Q: What is the target, and how does the starting design sit on it?

Target, a two-component response regulator from Cytophagales, possibly just one domain: MATTFCKIVWLIDDDEVAIYIHEKIIHAQQFTEKVITYITIDESLASLQLATQSLNISFPDIIFLDMEMPGLDGWDFIAAFQNLPENVKEKCQLYMLSSSVDESDVQRARQFRDVCSFISKPLTTGVLQEIKASAASTRQ

Starting minibinder: MEEFFRRLEDRGFSEEDRRFMRRQIERAKRGDKKGIRFLKALYVLWRENLGIKDPELIRILERLIEEFQ

Predicted structure:
Amino acid sequence: MATTFCKIVWLIDDDEVAIYIHEKIIHAQQFTEKVITYITIDESLASLQLATQSLNISFPDIIFLDMEMPGLDGWDFIAAFQNLPENVKEKCQLYMLSSSVDESDVQRARQFRDVCSFISKPLTTGVLQEIKASAASTRQ
Amino acid sequence: MEEFFRRLEDRGFSEEDRRFMRRQIERAKRGDKKGIRFLKALYVLWRENLGIKDPELIRILERLIEEFQ
Repeated sequence: MATTFCKIVWLIDDDEVAIYIHEKIIHAQQFTEKVITYITIDESLASLQLATQSLNISFPDIIFLDMEMPGLDGWDFIAAFQNLPENVKEKCQLYMLSSSVDESDVQRARQFRDVCSFISKPLTTGVLQEIKASAASTRQ
Repeated sequence: MEEFFRRLEDRGFSEEDRRFMRRQIERAKRGDKKGIRFLKALYVLWRENLGIKDPELIRILERLIEEFQ
């Protein structure tokens, strides 16, 4: 089997079409060994706490977080993630996804130091390659 | 339609993939915008991200998009 870029990716998105498309792109790029999908922020927050405590859930290497979900929104997830101990999250990269990326959302996202970038949906081969290239440059 | 799914099977698309696609095509037939959006997103996935090389699959998908949009 080809070597993957990372081991665990979380997709947090309630849209079955988006999940289907993104899973196909992620696997085609041999990006990760495992994709775990959460269709609500509540589920993802519960799993985030379990992963932080190492209670039978490994902490993800990369999180793709949809910002357009009903109920608790992606900003609630980001706030919870930011409150985690630094040693727990230091190798995890959090990316925000939205169908539309406007200036006000970008400025709000800059207030959260743990957000790597704000990406326009859908994920593409190019975006995944950029993430891989960025990780290589930070190996210094 | 049966040719599309037979071709998908011949190309190794899983039963799960084919069932998901069939469900979305049925939505598109009823005018459900989610089904139509899936077909358009699938076209972009196949052409721009996966590099699907089967011209007949691409052609059939184009016709489905034209028919249901």

A: The binder's second and third helices lie against the target helix bearing E16, V17, Y20, I21, K24 and I25, and also reach target T125. All structures and binding outcomes here are computed, not measured.

Q: Does D17Y+L50Y disrupt association with the target?

A: Yes, severely: no reliable pose is predicted. Binder D17 hydrogen-bonds to target Y20 and pairs with target K24, a salt bridge tyrosine cannot form. Binder L50 only grazes the target, but either mutation could be responsible.

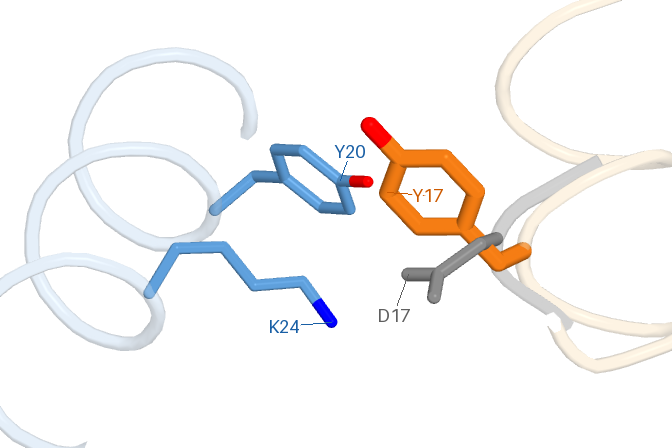
D17Y overlaid on the earlier pose near target Y20 and K24, with the old side chain gray, the new one orange and target residues blue. Each close-up shows one of several predicted models, with close polar atoms joined by dashes; the description keeps to bonds found in a majority of the models.

Q: Does Q24R+L45E make the binder stick better?

A: No, predicted binding is far worse, with no dependable placement. Binder Q24 hydrogen-bonds to target E16, and binder L45 rests on target I21, K24 and I25. A charged glutamate probably suits those isoleucines poorly, though arginine may contribute.

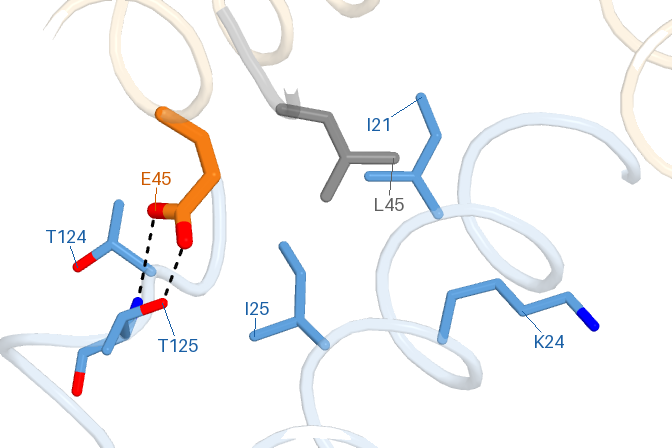
L45E near target I21, K24, I25, T124 and T125.

Q: Does R23Y+L45V outperform the starting design?

A: No, it is predicted to underperform badly. Tyrosine gives up binder R23's salt bridge to target E16. The shorter valine keeps target I21 and I25 but no longer reaches K24.

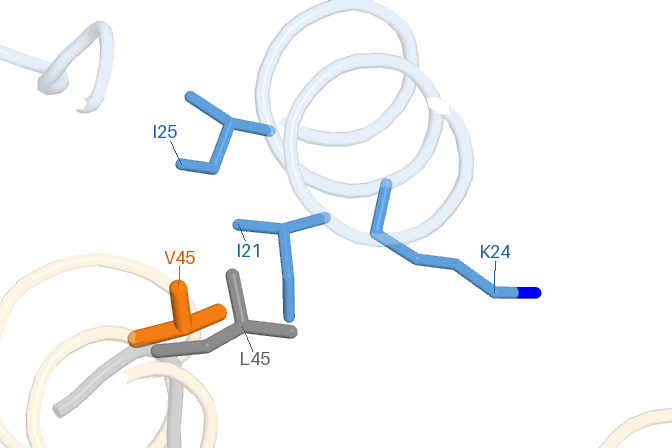
L45V near target I21, K24 and I25.

Q: Does F20L+K34L disrupt association?

A: Yes, the predicted loss is large. Binder L20 still meets target E16 and Y20, while position 34 loses its faint touch on target V17. Despite some new packing nearby, binder L45 leaves target I21 and binder N49 loses a hydrogen bond to target T125.

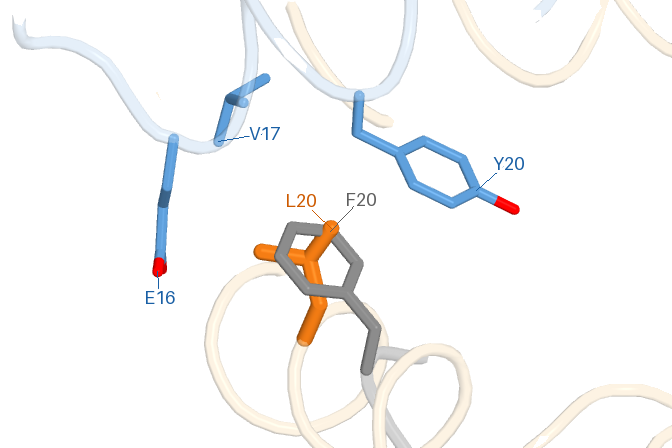
F20L near target E16, V17 and Y20.

Q: Does D17L+F20L improve binding?

A: No, it is predicted to be far worse, and the pose becomes uncertain. Leucine cannot make binder D17's polar bonds to target Y20 and K24, and the ring at binder position 20 goes too.

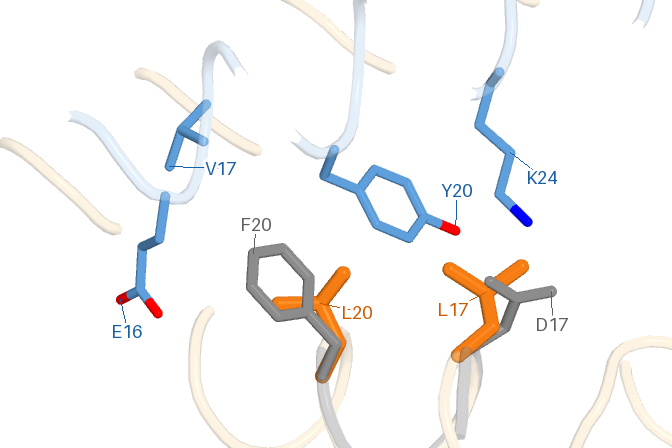
D17L+F20L overlaid on the earlier pose near target E16, V17, Y20 and K24.

Q: Does R23K+F38Y beat the starting design?

A: No, it underperforms in the prediction. Lysine keeps the salt bridge to target E16, and tyrosine still lies against target V17 and Y20. Binder N49 loses a hydrogen bond to target T125, but the contacts explain little.

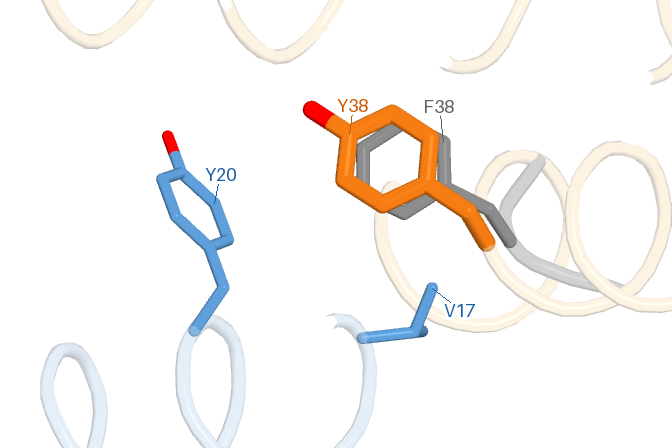
F38Y near target V17 and Y20.

Q: Does F20N+A41S disrupt association?

A: Yes, predicted association falls sharply, leaving no trustworthy pose. Binder F20 lies against target E16 and Y20, and binder A41 against target I21. Making both polar plausibly weakens the hydrophobic center of the interface.

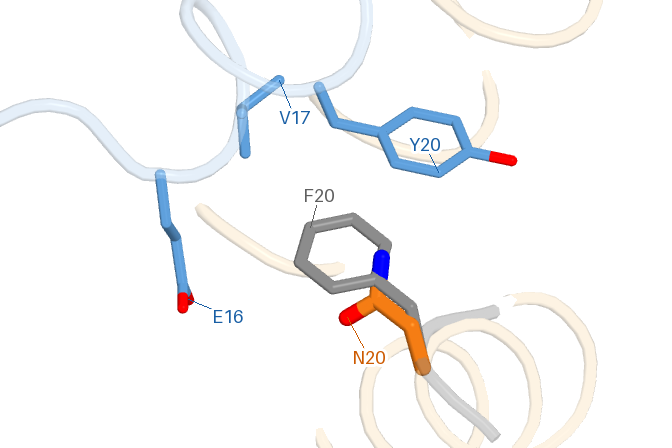
F20N near target E16, V17 and Y20.

Q: Does K34M+N49V make the binder stick better?

A: Yes, predicted binding improves, making this the best design so far. Methionine settles onto target V17, which lysine only brushed. Valine keeps contact with target I25 but gives up asparagine's hydrogen bonds to target T125, so those bonds appear dispensable here.

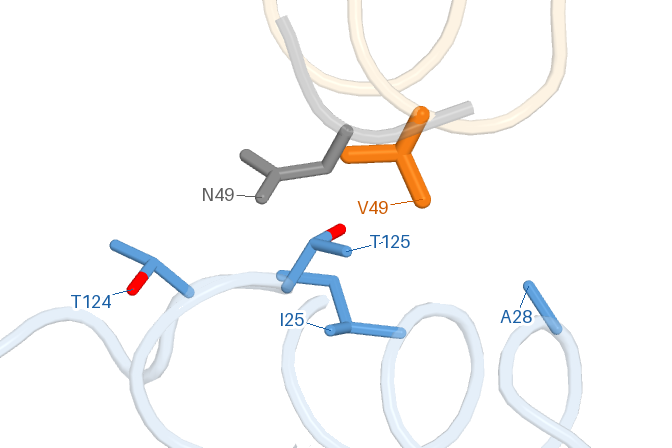
N49V near target I25, A28, T124 and T125.

Q: Does adding Q24I+V49Q outperform that design?

A: Yes, it is predicted to, and both mutations carry forward. Binder position 24 trades a hydrogen bond to target E16 for packing on target V17 and I21, nonpolar neighbors that suit isoleucine. Binder Q49 leaves target I25 and skims A28.

The pose also shifts. Binder F20 and R23 gain target V17 while binder M34 leaves it, and binder R27 switches from target E16 to D15, which binder R37 releases. Neither mutation can take sole credit.

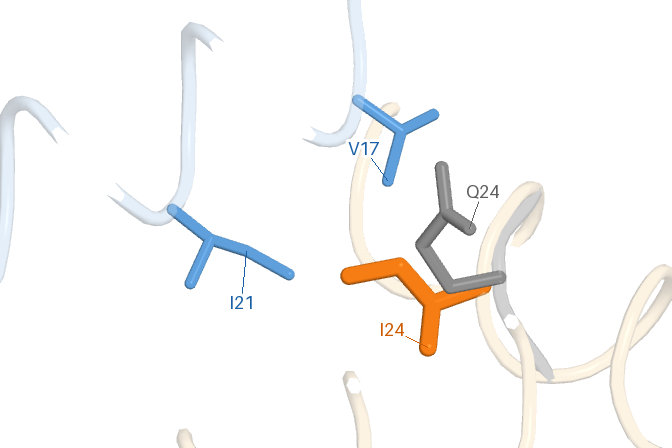
Q24I near target V17 and I21, with the old binder overlaid on the new pose.

Q: Does F20W+R37S disrupt association?

A: Yes, predicted association weakens. Tryptophan keeps phenylalanine's contacts with target E16, V17 and Y20, though binder R23 loses V17. Serine still touches target P122 but lacks arginine's hydrogen bonds to the backbone of target S99 and K121, probably for want of reach.

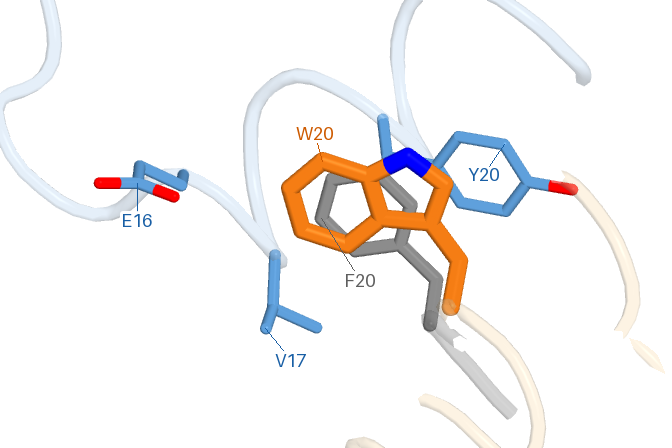
F20W near target E16, V17 and Y20.

Q: Does F38L+L45F improve binding?

A: No, predicted binding is worse. Binder L38 retains target V17, A18, I21 and P122, while binder F45 adds target A28 to K24 and I25. The contacts do not account for the decline.

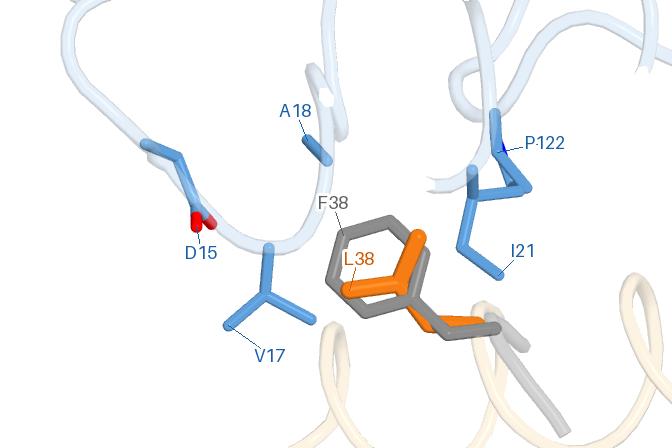
F38L near target D15, V17, A18, I21 and P122.

Q: Does D17N+F38H outperform the best design so far?

A: No, it is predicted to fall far behind, with no convincing pose. Asparagine removes the charge that pairs with target K24. Histidine brings a polar ring to the hydrophobic patch of target V17, A18, I21 and P122. Either could matter.

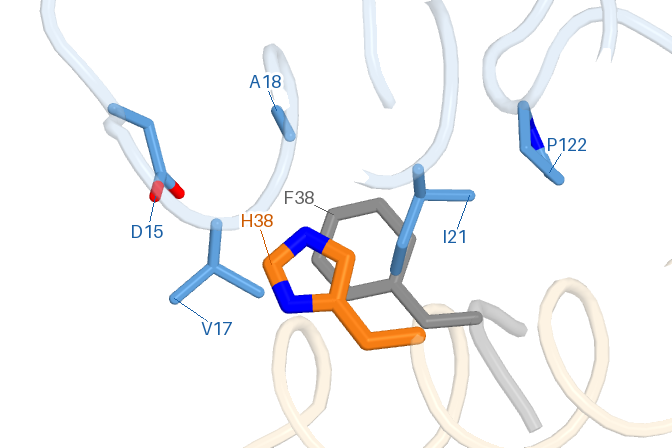
F38H near target D15, V17, A18, I21 and P122.

Q: Does F38L+L42I disrupt association?

A: No, predicted association is about the same, and the mutant is not kept. Binder L38 covers the same patch as phenylalanine, binder I42 keeps target I21, and binder L45 gains target A28. This suggests, without isolating it, that L45F was the costlier half of F38L+L45F.

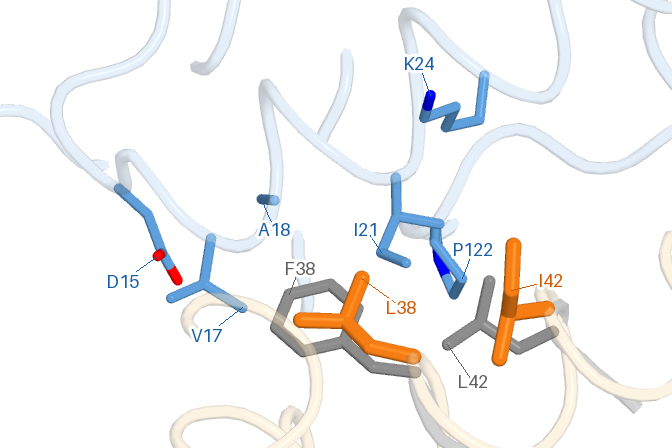
F38L+L42I near target D15, V17, A18, I21, K24 and P122.

Q: Does K33R+L45W make the binder stick better?

A: No, predicted binding worsens. Arginine, like lysine, only grazes target S99 and S100. Tryptophan adds target A28 to K24 and I25, and binder M21 gains target Y20. Despite the extra contact, a large ring may fit position 45 less well than leucine.

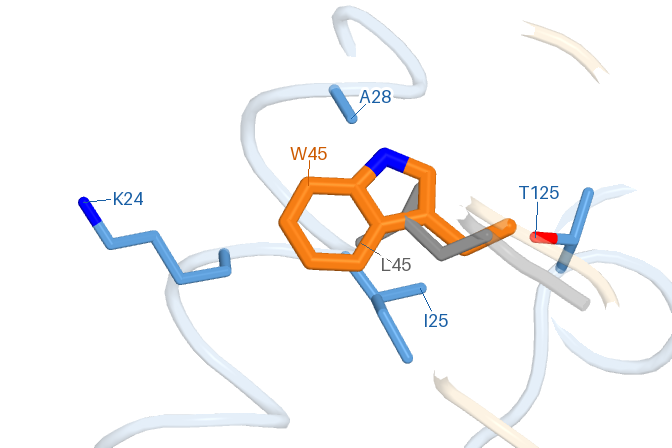
L45W near target K24, I25, A28 and T125.

Q: Does M21I+V44A outperform the best design so far?

A: Yes, it comes out ahead in the prediction and carries forward. Neither original residue steadily touches the target. Binder I21 now just brushes target Y20, binder A44 makes no lasting contact, and binder F38 loses target I21. The contacts leave the gain unexplained; packing within the binder is one possibility.

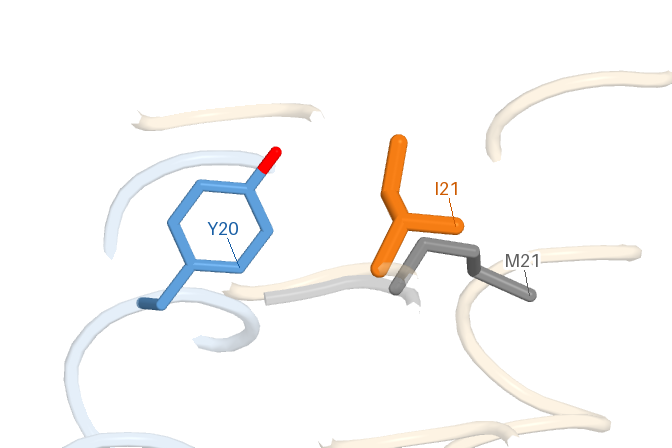
M21I near target Y20.

Q: Does F38Y+A41T disrupt association?

A: Yes, predicted association is weaker. Tyrosine adds target I21 to V17, A18 and P122, and threonine presses on target I21 and I25, which alanine scarcely touched. Both bring hydroxyl groups to a nonpolar surface, which may outweigh the added packing.

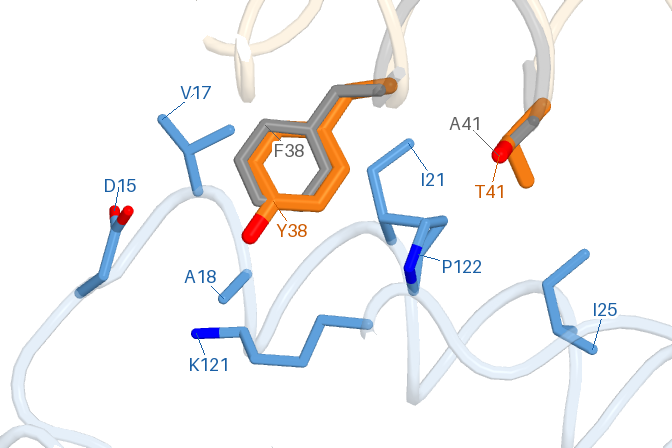
F38Y+A41T near target D15, V17, A18, I21, I25, K121 and P122.

Q: Does F20V+I24L improve binding?

A: No, predicted binding stays roughly level, and the mutant is not kept. Valine retains target E16, V17 and Y20, and leucine retains target V17 and I21. Binder D17 loses its polar bonds to target Y20 and K24, perhaps offset by a new salt bridge from binder R19 to target E16 and extra packing from binder I21 and F38.

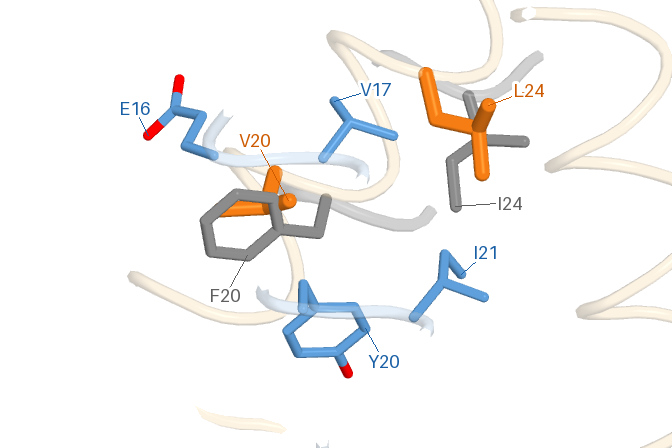
F20V+I24L near target E16, V17, Y20 and I21.

Q: Which design is best overall?

A: The one carrying M21I+Q24I+K34M+V44A+N49Q. It is predicted to bind far better than the start, with a confidently modelled interface.

Final sequence: MEEFFRRLEDRGFSEEDRRFIRRIIERAKRGDKMGIRFLKALYALWREQLGIKDPELIRILERLIEEFQ

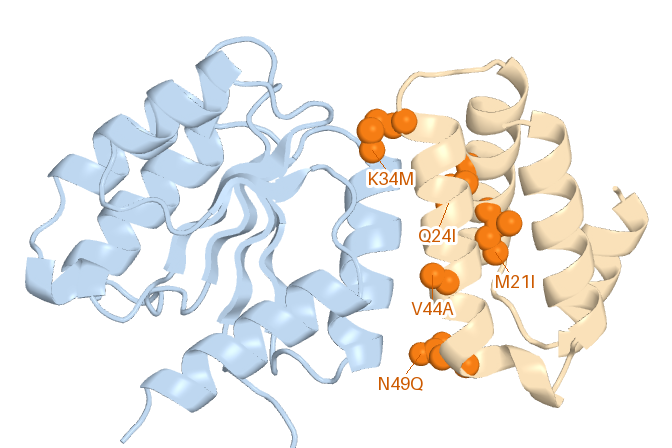
The final complex, with the target pale blue, the binder pale orange and side chains that differ from the start as orange spheres.

Q: What does this target want from a binder?

A: The predictions favor a hydrophobic center over target V17, A18, Y20, I21 and P122, supplied by binder F20, I24, F38 and L42. Aromatic rings are not always needed: L38 holds level alongside I42, as does V20 alongside L24. Leucine is favored at binder position 45, against target K24, and alanine at 41.

Around that center, they favor an acid at binder position 17, facing target Y20 and K24, and arginines at 23 and 27, facing target E16 and D15. Binder R37 reaches the backbone of target S99 and K121, with K33 and M34 alongside, while binder E48 and Q49 meet target T125 and A28.

The predictions argue against replacing binder D17, shortening R37, putting polar groups at 20, 38 or 41, and placing a charge, a shorter side chain or a large ring at 45. Because every mutant changes two residues, these preferences are inferences, and more contact alone does not ensure better predicted binding.